The target was an ArsR/SmtB family transcription factor from Pseudonocardiaceae.

Target sequence: MHDAMLAPERAIMTGMDAMRDDLLNRTDVFKALSDPVRLDLLVRIAAVDEISCTDLVADADVTASTVSYHVKILKAAELVAVRKQGRNYHYAAKPAALIEIAALLNLLATTKPARRTKHAA

Starting minibinder sequence: MERARRLVEAYRPRLARSILDAVRRRDPRYRNYRLSYSQAEAYKEGDTLKGVVVVLYEDPDSSGALMARANLDIEDGRITGIEIKLGPLLRRPR

Predicted starting complex, target first:
Amino acid sequence: MHDAMLAPERAIMTGMDAMRDDLLNRTDVFKALSDPVRLDLLVRIAAVDEISCTDLVADADVTASTVSYHVKILKAAELVAVRKQGRNYHYAAKPAALIEIAALLNLLATTKPARRTKHAA
Amino acid sequence: MERARRLVEAYRPRLARSILDAVRRRDPRYRNYRLSYSQAEAYKEGDTLKGVVVVLYEDPDSSGALMARANLDIEDGRITGIEIKLGPLLRRPR
């Protein structure tokens, strides 16, 4: 039985106390996604729970130095997590930024739809 | 990982409703906001499992939107911690 009774109300209130009317700028994510090699690597990383650098290099048509370069950019945009185990690197996709961008893009694409009972001025 | 995904997905709709209820109660700006979108995922971060729930609420009468992100700690098949961040979304300037 899971414990879903963690005090979400307290976490919600903490989030509300920190809430600000600030603009969010996610151009770092869009820049990170704009390179076709880097995007292909992200797709491969996201297809599994975690992938080693060695396996990623073997799967992709790129060098280990190319992987390292692109993963650094993906990590800086919070799209991947990097785990070092000795000399070996492992990568896992971090979904939050992508889910947030997807929600933002959906909002832009659907704009403010009219409600059935809205009143025009 | 599959168990973690099911755990976070099962929690998603309750969390999305709880956030909306709290926001509407505390801040009249959000009285008419409605759930528009939510998604849950589980992922690995180092040696630990994490969950994330992202929720979008929209004002049906304007272009206003509120995004919530819940970061979930997962240990031994259970959610053991939660952190929630809230913020209005950038709107296209006029």

All structures and binding outcomes were computational predictions, and none was measured.

Following mutation of tyrosine 43 to glutamate in strand 1, the binder was predicted to bind more weakly than the starting design. Glu43 still lay against target Lys94 and Pro95 and added a hydrogen bond to the backbone of Ala96. However, the pose shifted and binder Glu45 lost its salt bridge to target Lys94. The aromatic ring probably suited this surface better than another acid did.

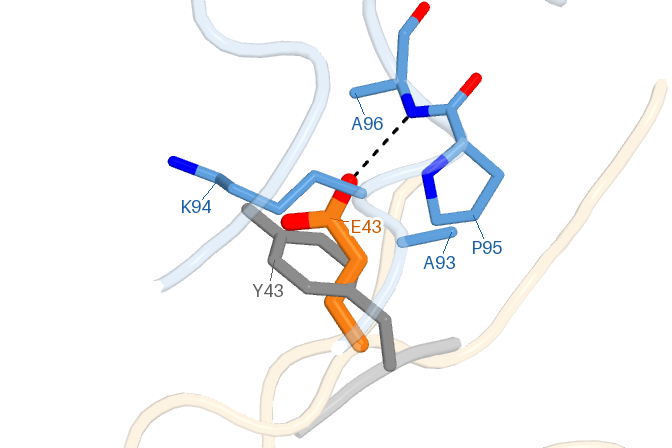
Tyrosine 43 to glutamate near target Lys94, Pro95 and Ala96, with the old side chain gray, the new one orange and target residues blue. Only one of the repeated predictions is pictured each time, with dashes for its possible hydrogen bonds; some don't hold up in repeat predictions, and the text doesn't count them.

Bearing alanine 65 to proline in strand 3, the binder was expected to bind less strongly than the running best. Pro65 kept the contact with target Leu107 and reached Gly15, but the binder moved, separating its Arg5 from target Asp49 and its Glu58 from target Leu107. Proline lacks a backbone amide hydrogen and may have distorted the strand.

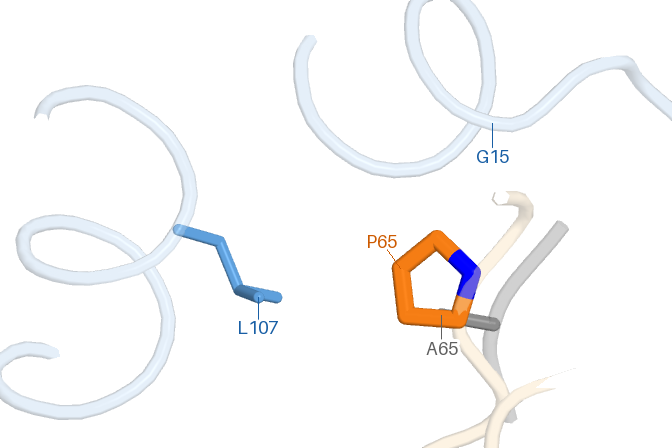
Alanine 65 to proline beside target Gly15 and Leu107, with the old binder laid onto the new pose.

Modelled binding after mutation of arginine 5 to threonine in helix 1 deteriorated. Arg5 had formed a salt bridge with target Asp49, whereas the short, neutral threonine made no lasting contact and the pose changed. The charge pair probably helped position the helix.

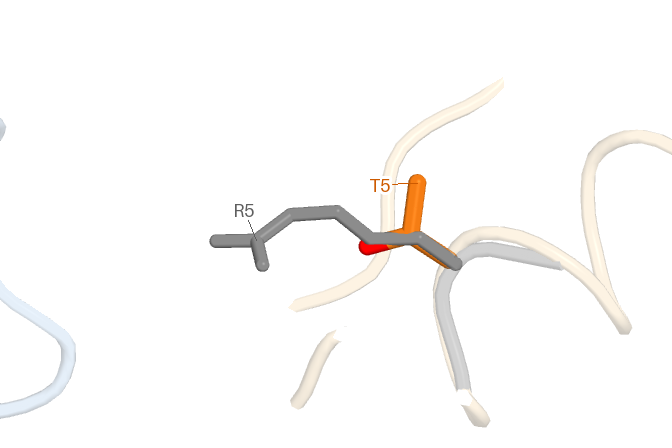
Arginine 5 to threonine, with the old binder laid onto the new pose and no target residue near enough to draw.

For serine 62 to histidine, serine 63 to arginine, leucine 89 to phenylalanine and leucine 90 to glycine together, the predicted change in binding was negligible. In an altered pose, binder Phe89 rested on target Glu100 and binder Arg92 on target Asn25. The other mutated positions, which had made little or no contact, only grazed the target. The running best was retained.

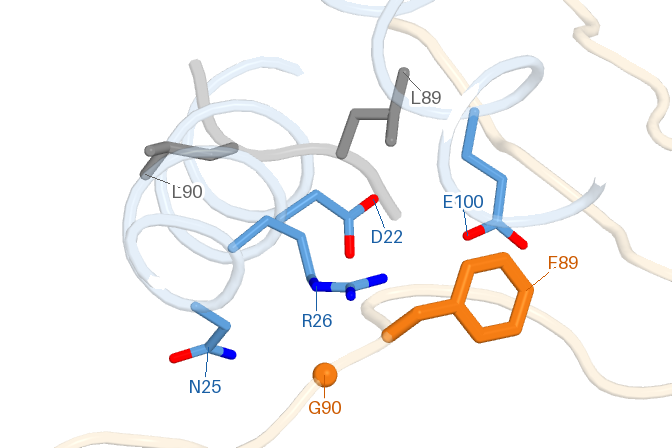
Leucine 89 to phenylalanine and leucine 90 to glycine near target Asp22, Asn25, Arg26 and Glu100, with the old binder laid onto the new pose.

With valine 23 to leucine, glycine 46 to isoleucine, glycine 77 to asparagine and isoleucine 82 to leucine, the mutant's computed affinity was lower than that of the running best. As the binder shifted, its residue 23 moved from target Met16 to Ile12, and its residue 82 from target Ala11 to Met5. Its tail gained contacts with target Leu107 and Leu108, apparently without compensating. Replacing the loop glycines may also have strained the backbone, but no mutation could be singled out.

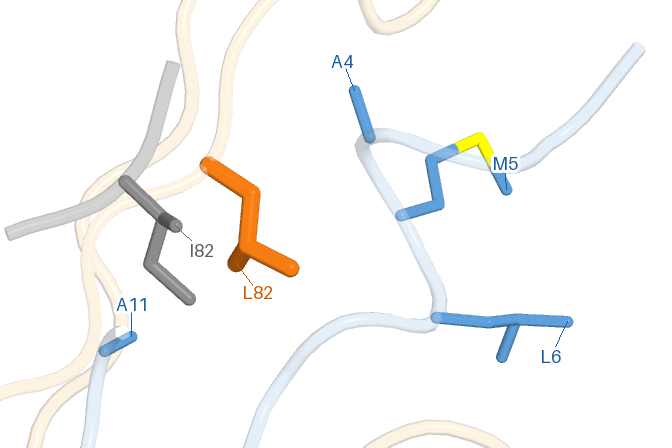
Isoleucine 82 to leucine near target Ala4, Met5, Leu6 and Ala11.

Following tyrosine 37 to phenylalanine, serine 63 to asparagine, glycine 81 to aspartate and leucine 90 to isoleucine, the binder was predicted to bind more strongly. Tyr37 in strand 1 had touched target Ala103, and Phe37 also covered Ile99, plausibly because a ring without a hydroxyl suited this nonpolar patch. The other new side chains made only marginal contact. Elsewhere, binder Tyr11 formed a hydrogen bond to the backbone of target Leu6, and binder Ala22 and Leu66 met target Met16 and Met19, respectively. The gain belonged to the set as a whole, and all four mutations were carried forward as the running best.

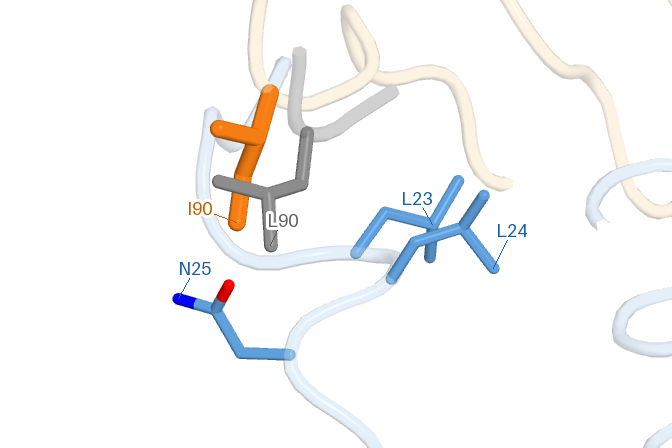
Leucine 90 to isoleucine near target Leu23, Leu24 and Asn25.

Bearing tyrosine 11 to leucine in helix 1, the binder was expected to bind with roughly unchanged strength. Leu11 lost both the packing against target Met5 and the hydrogen bond to target Leu6, and binder Ala22 left target Met16. These contacts therefore appeared dispensable, although Tyr11 was kept.

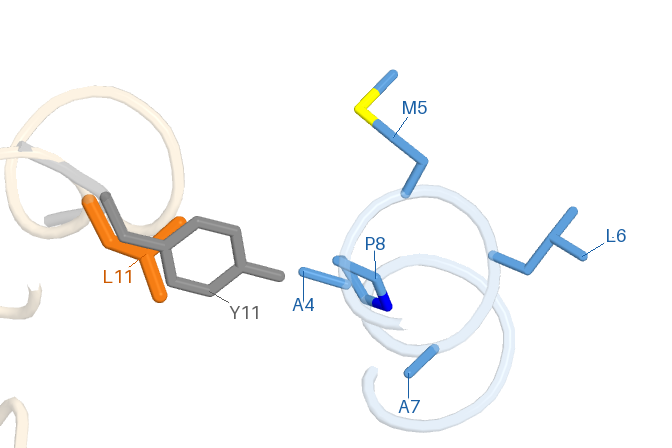
Tyrosine 11 to leucine beside target residues Ala4 through Pro8.

Modelled binding after valine 23 to asparagine, lysine 44 to arginine, leucine 56 to lysine and isoleucine 79 to asparagine deteriorated sharply, and the binder could not be placed reliably. Val23 had lain against target Met16, Lys44 had paired with target Glu50, and Leu56 and Ile79 had only brushed the target. Making three hydrophobic positions polar may have damaged the interface, the binder's fold or both.

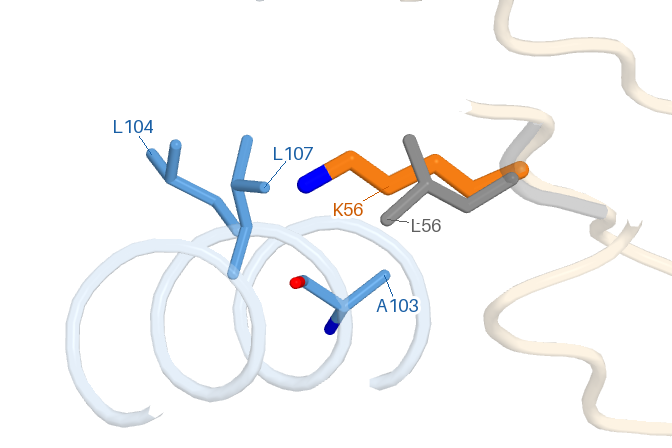
Leucine 56 to lysine near target Ala103, Leu104 and Leu107, with the mutant laid onto the earlier design's pose.

For leucine 56 to glutamine alone, in strand 2, the predicted change in binding was a decrease. Gln56 packed against target Leu107, which the leucine had only skimmed. Yet the pose moved, binder Ala22 and Val23 came off target Met16, and binder Tyr11 lost its hydrogen bond. Together with the lysine-containing mutant, this suggested that a polar group was poorly suited to the hydrophobic surface around target Ala103 and Leu107.

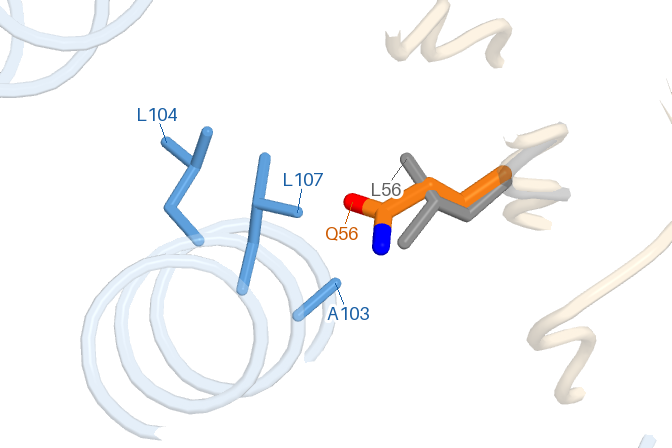
Leucine 56 to glutamine near target Ala103, Leu104 and Leu107, with the old binder laid onto the new pose.

With serine 18 to alanine, arginine 26 to glutamate, phenylalanine 37 to tyrosine and glycine 87 to leucine, the mutant's computed affinity was lower than that of the running best. Glu26 lay against target Met13 and Met16, but the charge reversal removed the salt bridge to Asp17. Restoring Tyr37 gave up the contact with target Ile99. Leu87 reached target Asp21 and Leu23, while binder Pro88 left Asp21 and binder Leu66 left target Met19. Any of these losses could have contributed.

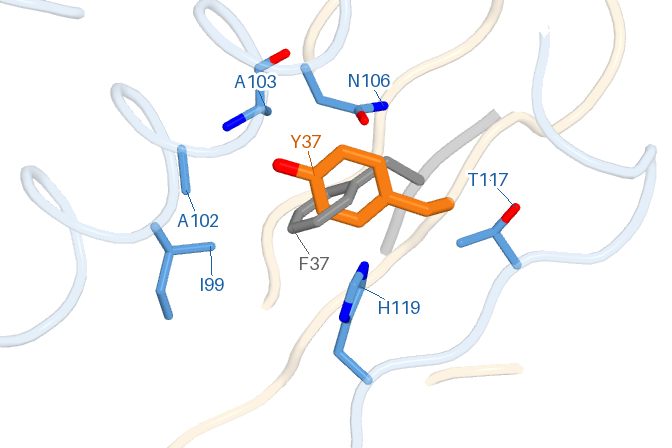
Phenylalanine 37 to tyrosine near target Ile99, Ala102, Ala103 and Asn106.

Following alanine 22 to arginine, aspartate 47 to alanine, arginine 78 to glutamine and aspartate 81 to asparagine, the binder was predicted to bind about as strongly as before. Residue 22 switched from target Met16 to Glu9, and the other three positions remained peripheral. Binder Ile19 and Val23 lost their packing on target Ile12 and Met16, and binder Arg26 lost its salt bridge. The contacts did not explain why these losses were tolerated, and the running best stood.

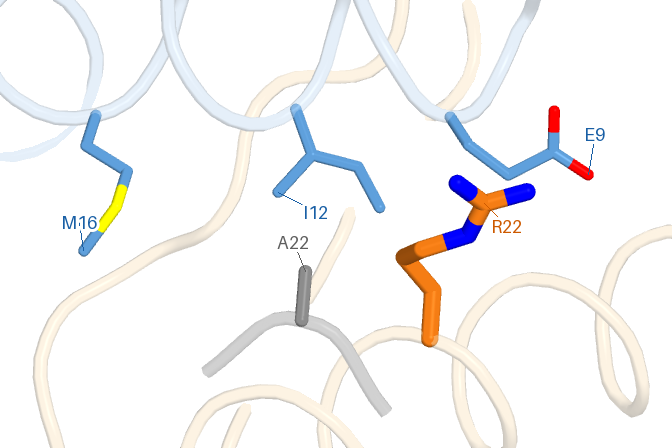
Alanine 22 to arginine near target Glu9, Ile12 and Met16.

Bearing phenylalanine 37 to isoleucine, valine 54 to leucine, arginine 69 to tyrosine and isoleucine 82 to serine, the binder was expected to bind far less strongly, and no dependable pose emerged. Phe37, Val54 and Arg69 had together covered the target helix from Ala96 to Ala103, with Arg69 forming a salt bridge to Glu100. Ile82 had packed against target Leu6, Pro8 and Ala11. Disturbing both surfaces at once probably accounted for the large loss.

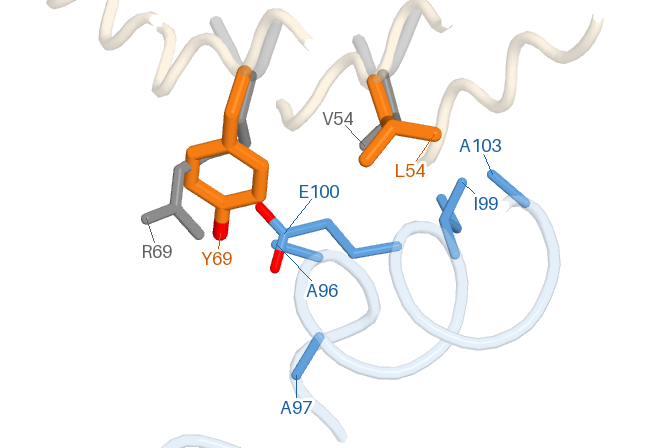
Arginine 69 to tyrosine and valine 54 to leucine near target Ala96, Ile99, Glu100 and Ala103, with the mutant laid onto the earlier design's pose.

Modelled binding after mutation of valine 23 to phenylalanine in helix 1 remained comparable. The larger ring kept target Met16 and extended to Met19, but binder Ala22 and Leu66 lost their contacts with those methionines. Packing seemed to have been redistributed without net gain, and Val23 was kept.

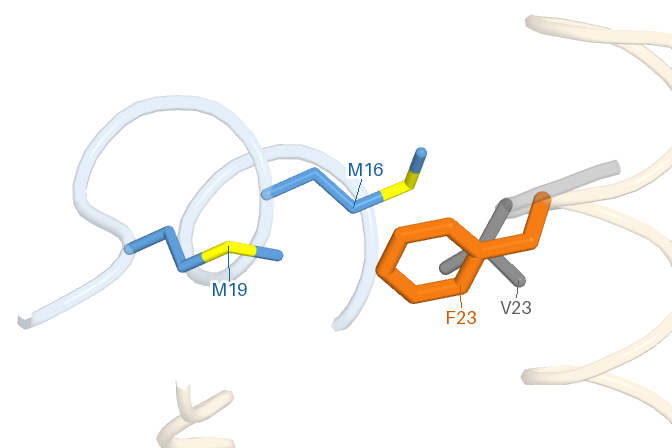
Valine 23 to phenylalanine beside target Met16 and Met19.

For valine 54 to alanine in strand 2, the predicted change in binding was a large decrease. Val54 had rested on target Ile99 and Glu100, whereas Ala54 reached only Ile99. Binder Val52, Leu66 and Pro88 also lost contact with target Pro95, Met19 and Asp21, respectively. Valine's branched side chain probably both filled the space against the target helix and stabilized the strand.

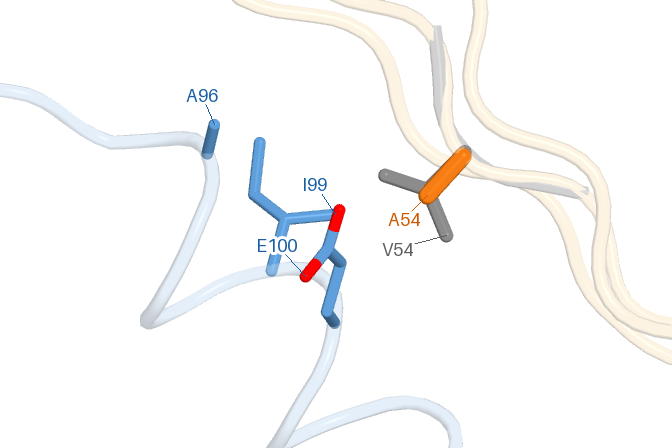
Valine 54 to alanine near target Ala96, Ile99 and Glu100.

With tyrosine 43 to tryptophan, valine 54 to lysine, serine 62 to tyrosine and isoleucine 84 to tryptophan, the mutant's computed affinity was far lower than that of the running best, and its placement was uncertain. Lysine introduced a long, charged side chain where valine had fitted against target Ile99. The tryptophans may have crowded target Lys94 and Pro95 at position 43, and target Ala11 and Ile12 at position 84. The individual effects could not be separated.

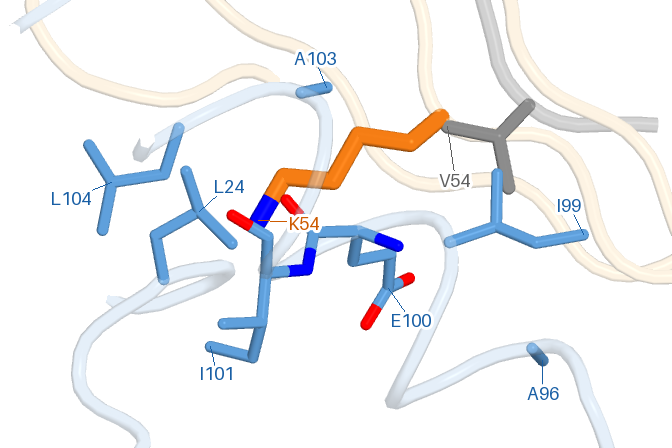
Valine 54 to lysine near target Ala96, Ile99, Glu100 and Ala103, with the mutant laid onto the earlier design's pose.

Following proline 88 to isoleucine in strand 4, the binder was predicted to bind about as strongly as before. Ile88 preserved the packing on target Met19 and Asp21 and added a backbone hydrogen bond with Arg20, plausibly through the amide hydrogen that proline lacks. Binder Leu89 gained target Leu107, while binder Glu41 lost target Ile99. These changes seemed to balance, and the mutation was not adopted.

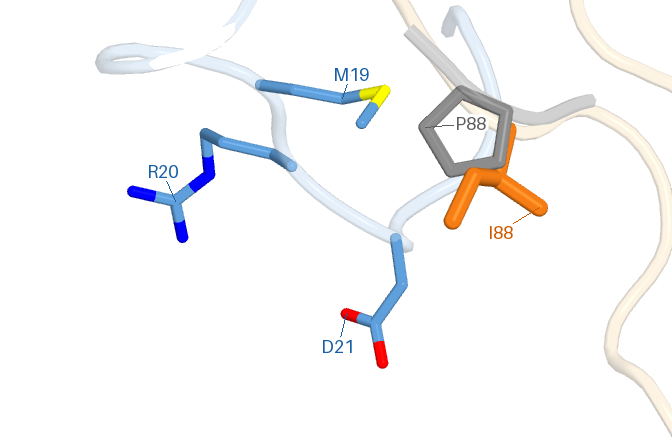
Proline 88 to isoleucine beside target Met19, Arg20 and Asp21.

Bearing lysine 44 to leucine in strand 1, the binder was expected to bind more strongly. The salt bridge to target Glu50 was replaced by packing against Asp49. Binder Asp47 gained a salt bridge to target Arg83, and binder Arg26 added contact with target Met13, although binder Ala22 left target Met16. The lysine's charge pair may have been worth less than this rearranged fit. The mutant became the running best.

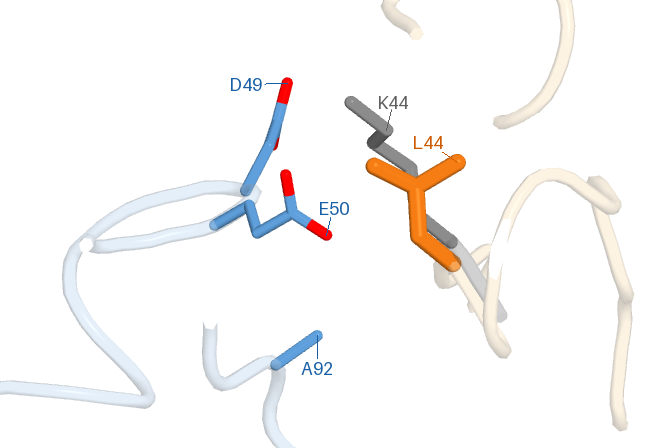
Lysine 44 to leucine near target Asp49, Glu50 and Ala92.

Modelled binding after isoleucine 19 to leucine, leucine 44 to isoleucine, glutamate 45 to lysine and glycine 87 to aspartate deteriorated greatly, leaving no trustworthy pose. Glu45 had paired with target Lys94, so lysine there probably introduced repulsion, as might Asp87 near target Asp21. The other mutations reshaped side chains that had packed on target Ile12 and Asp49. None was isolated as the cause.

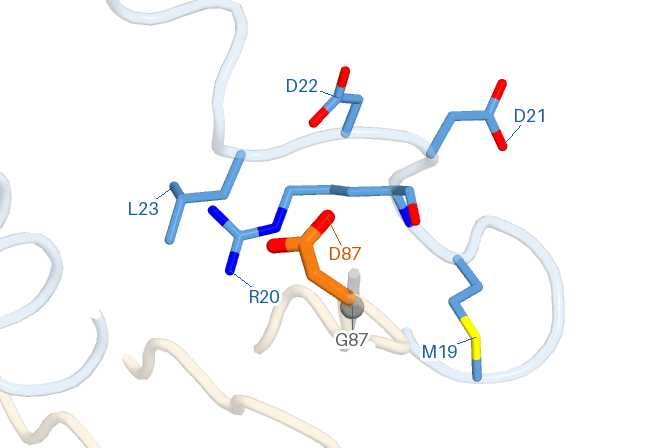
Glycine 87 to aspartate near target residues Met19 through Leu23, with the mutant laid onto the earlier design's pose.

The best design overall combined tyrosine 37 to phenylalanine, lysine 44 to leucine, serine 63 to asparagine, glycine 81 to aspartate and leucine 90 to isoleucine. It was predicted to bind far more strongly than the starting design, with a confidently modelled interface.

Final sequence: MERARRLVEAYRPRLARSILDAVRRRDPRYRNYRLSFSQAEAYLEGDTLKGVVVVLYEDPDSNGALMARANLDIEDGRITDIEIKLGPLIRRPR

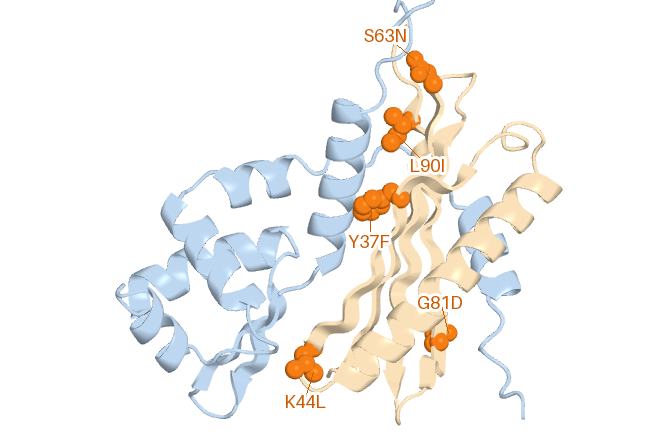
The final complex, with the target pale blue, the binder pale orange and side chains that differ from the start shown as orange spheres.

The predictions favored nonpolar coverage of two target surfaces. Against the stretch from Pro95 to Leu107, they favored valine at binder position 54, leucine at 56, tyrosine at 43 and, on evidence from combined mutations only, phenylalanine at 37. The surface from Ala11 to Met19 was covered by binder Ile19, Val23, Leu66, Ile84 and Leu86, with room for an aromatic ring at 23.

Around these surfaces, the best design paired binder Arg5, Arg26, Glu45, Asp47 and Arg69 with target Asp49, Asp17, Lys94, Arg83 and Glu100, respectively. Only the Arg5 pair was supported by mutating that residue alone, and at position 44 leucine was favored over a salt-bridging lysine. Binder positions 11 and 88 tolerated aliphatic replacements. The predictions disfavored shrinking Val54, placing a polar residue at 56, an acid at 43 or proline at 65 and, less certainly, reversing the charge at 26 or 45.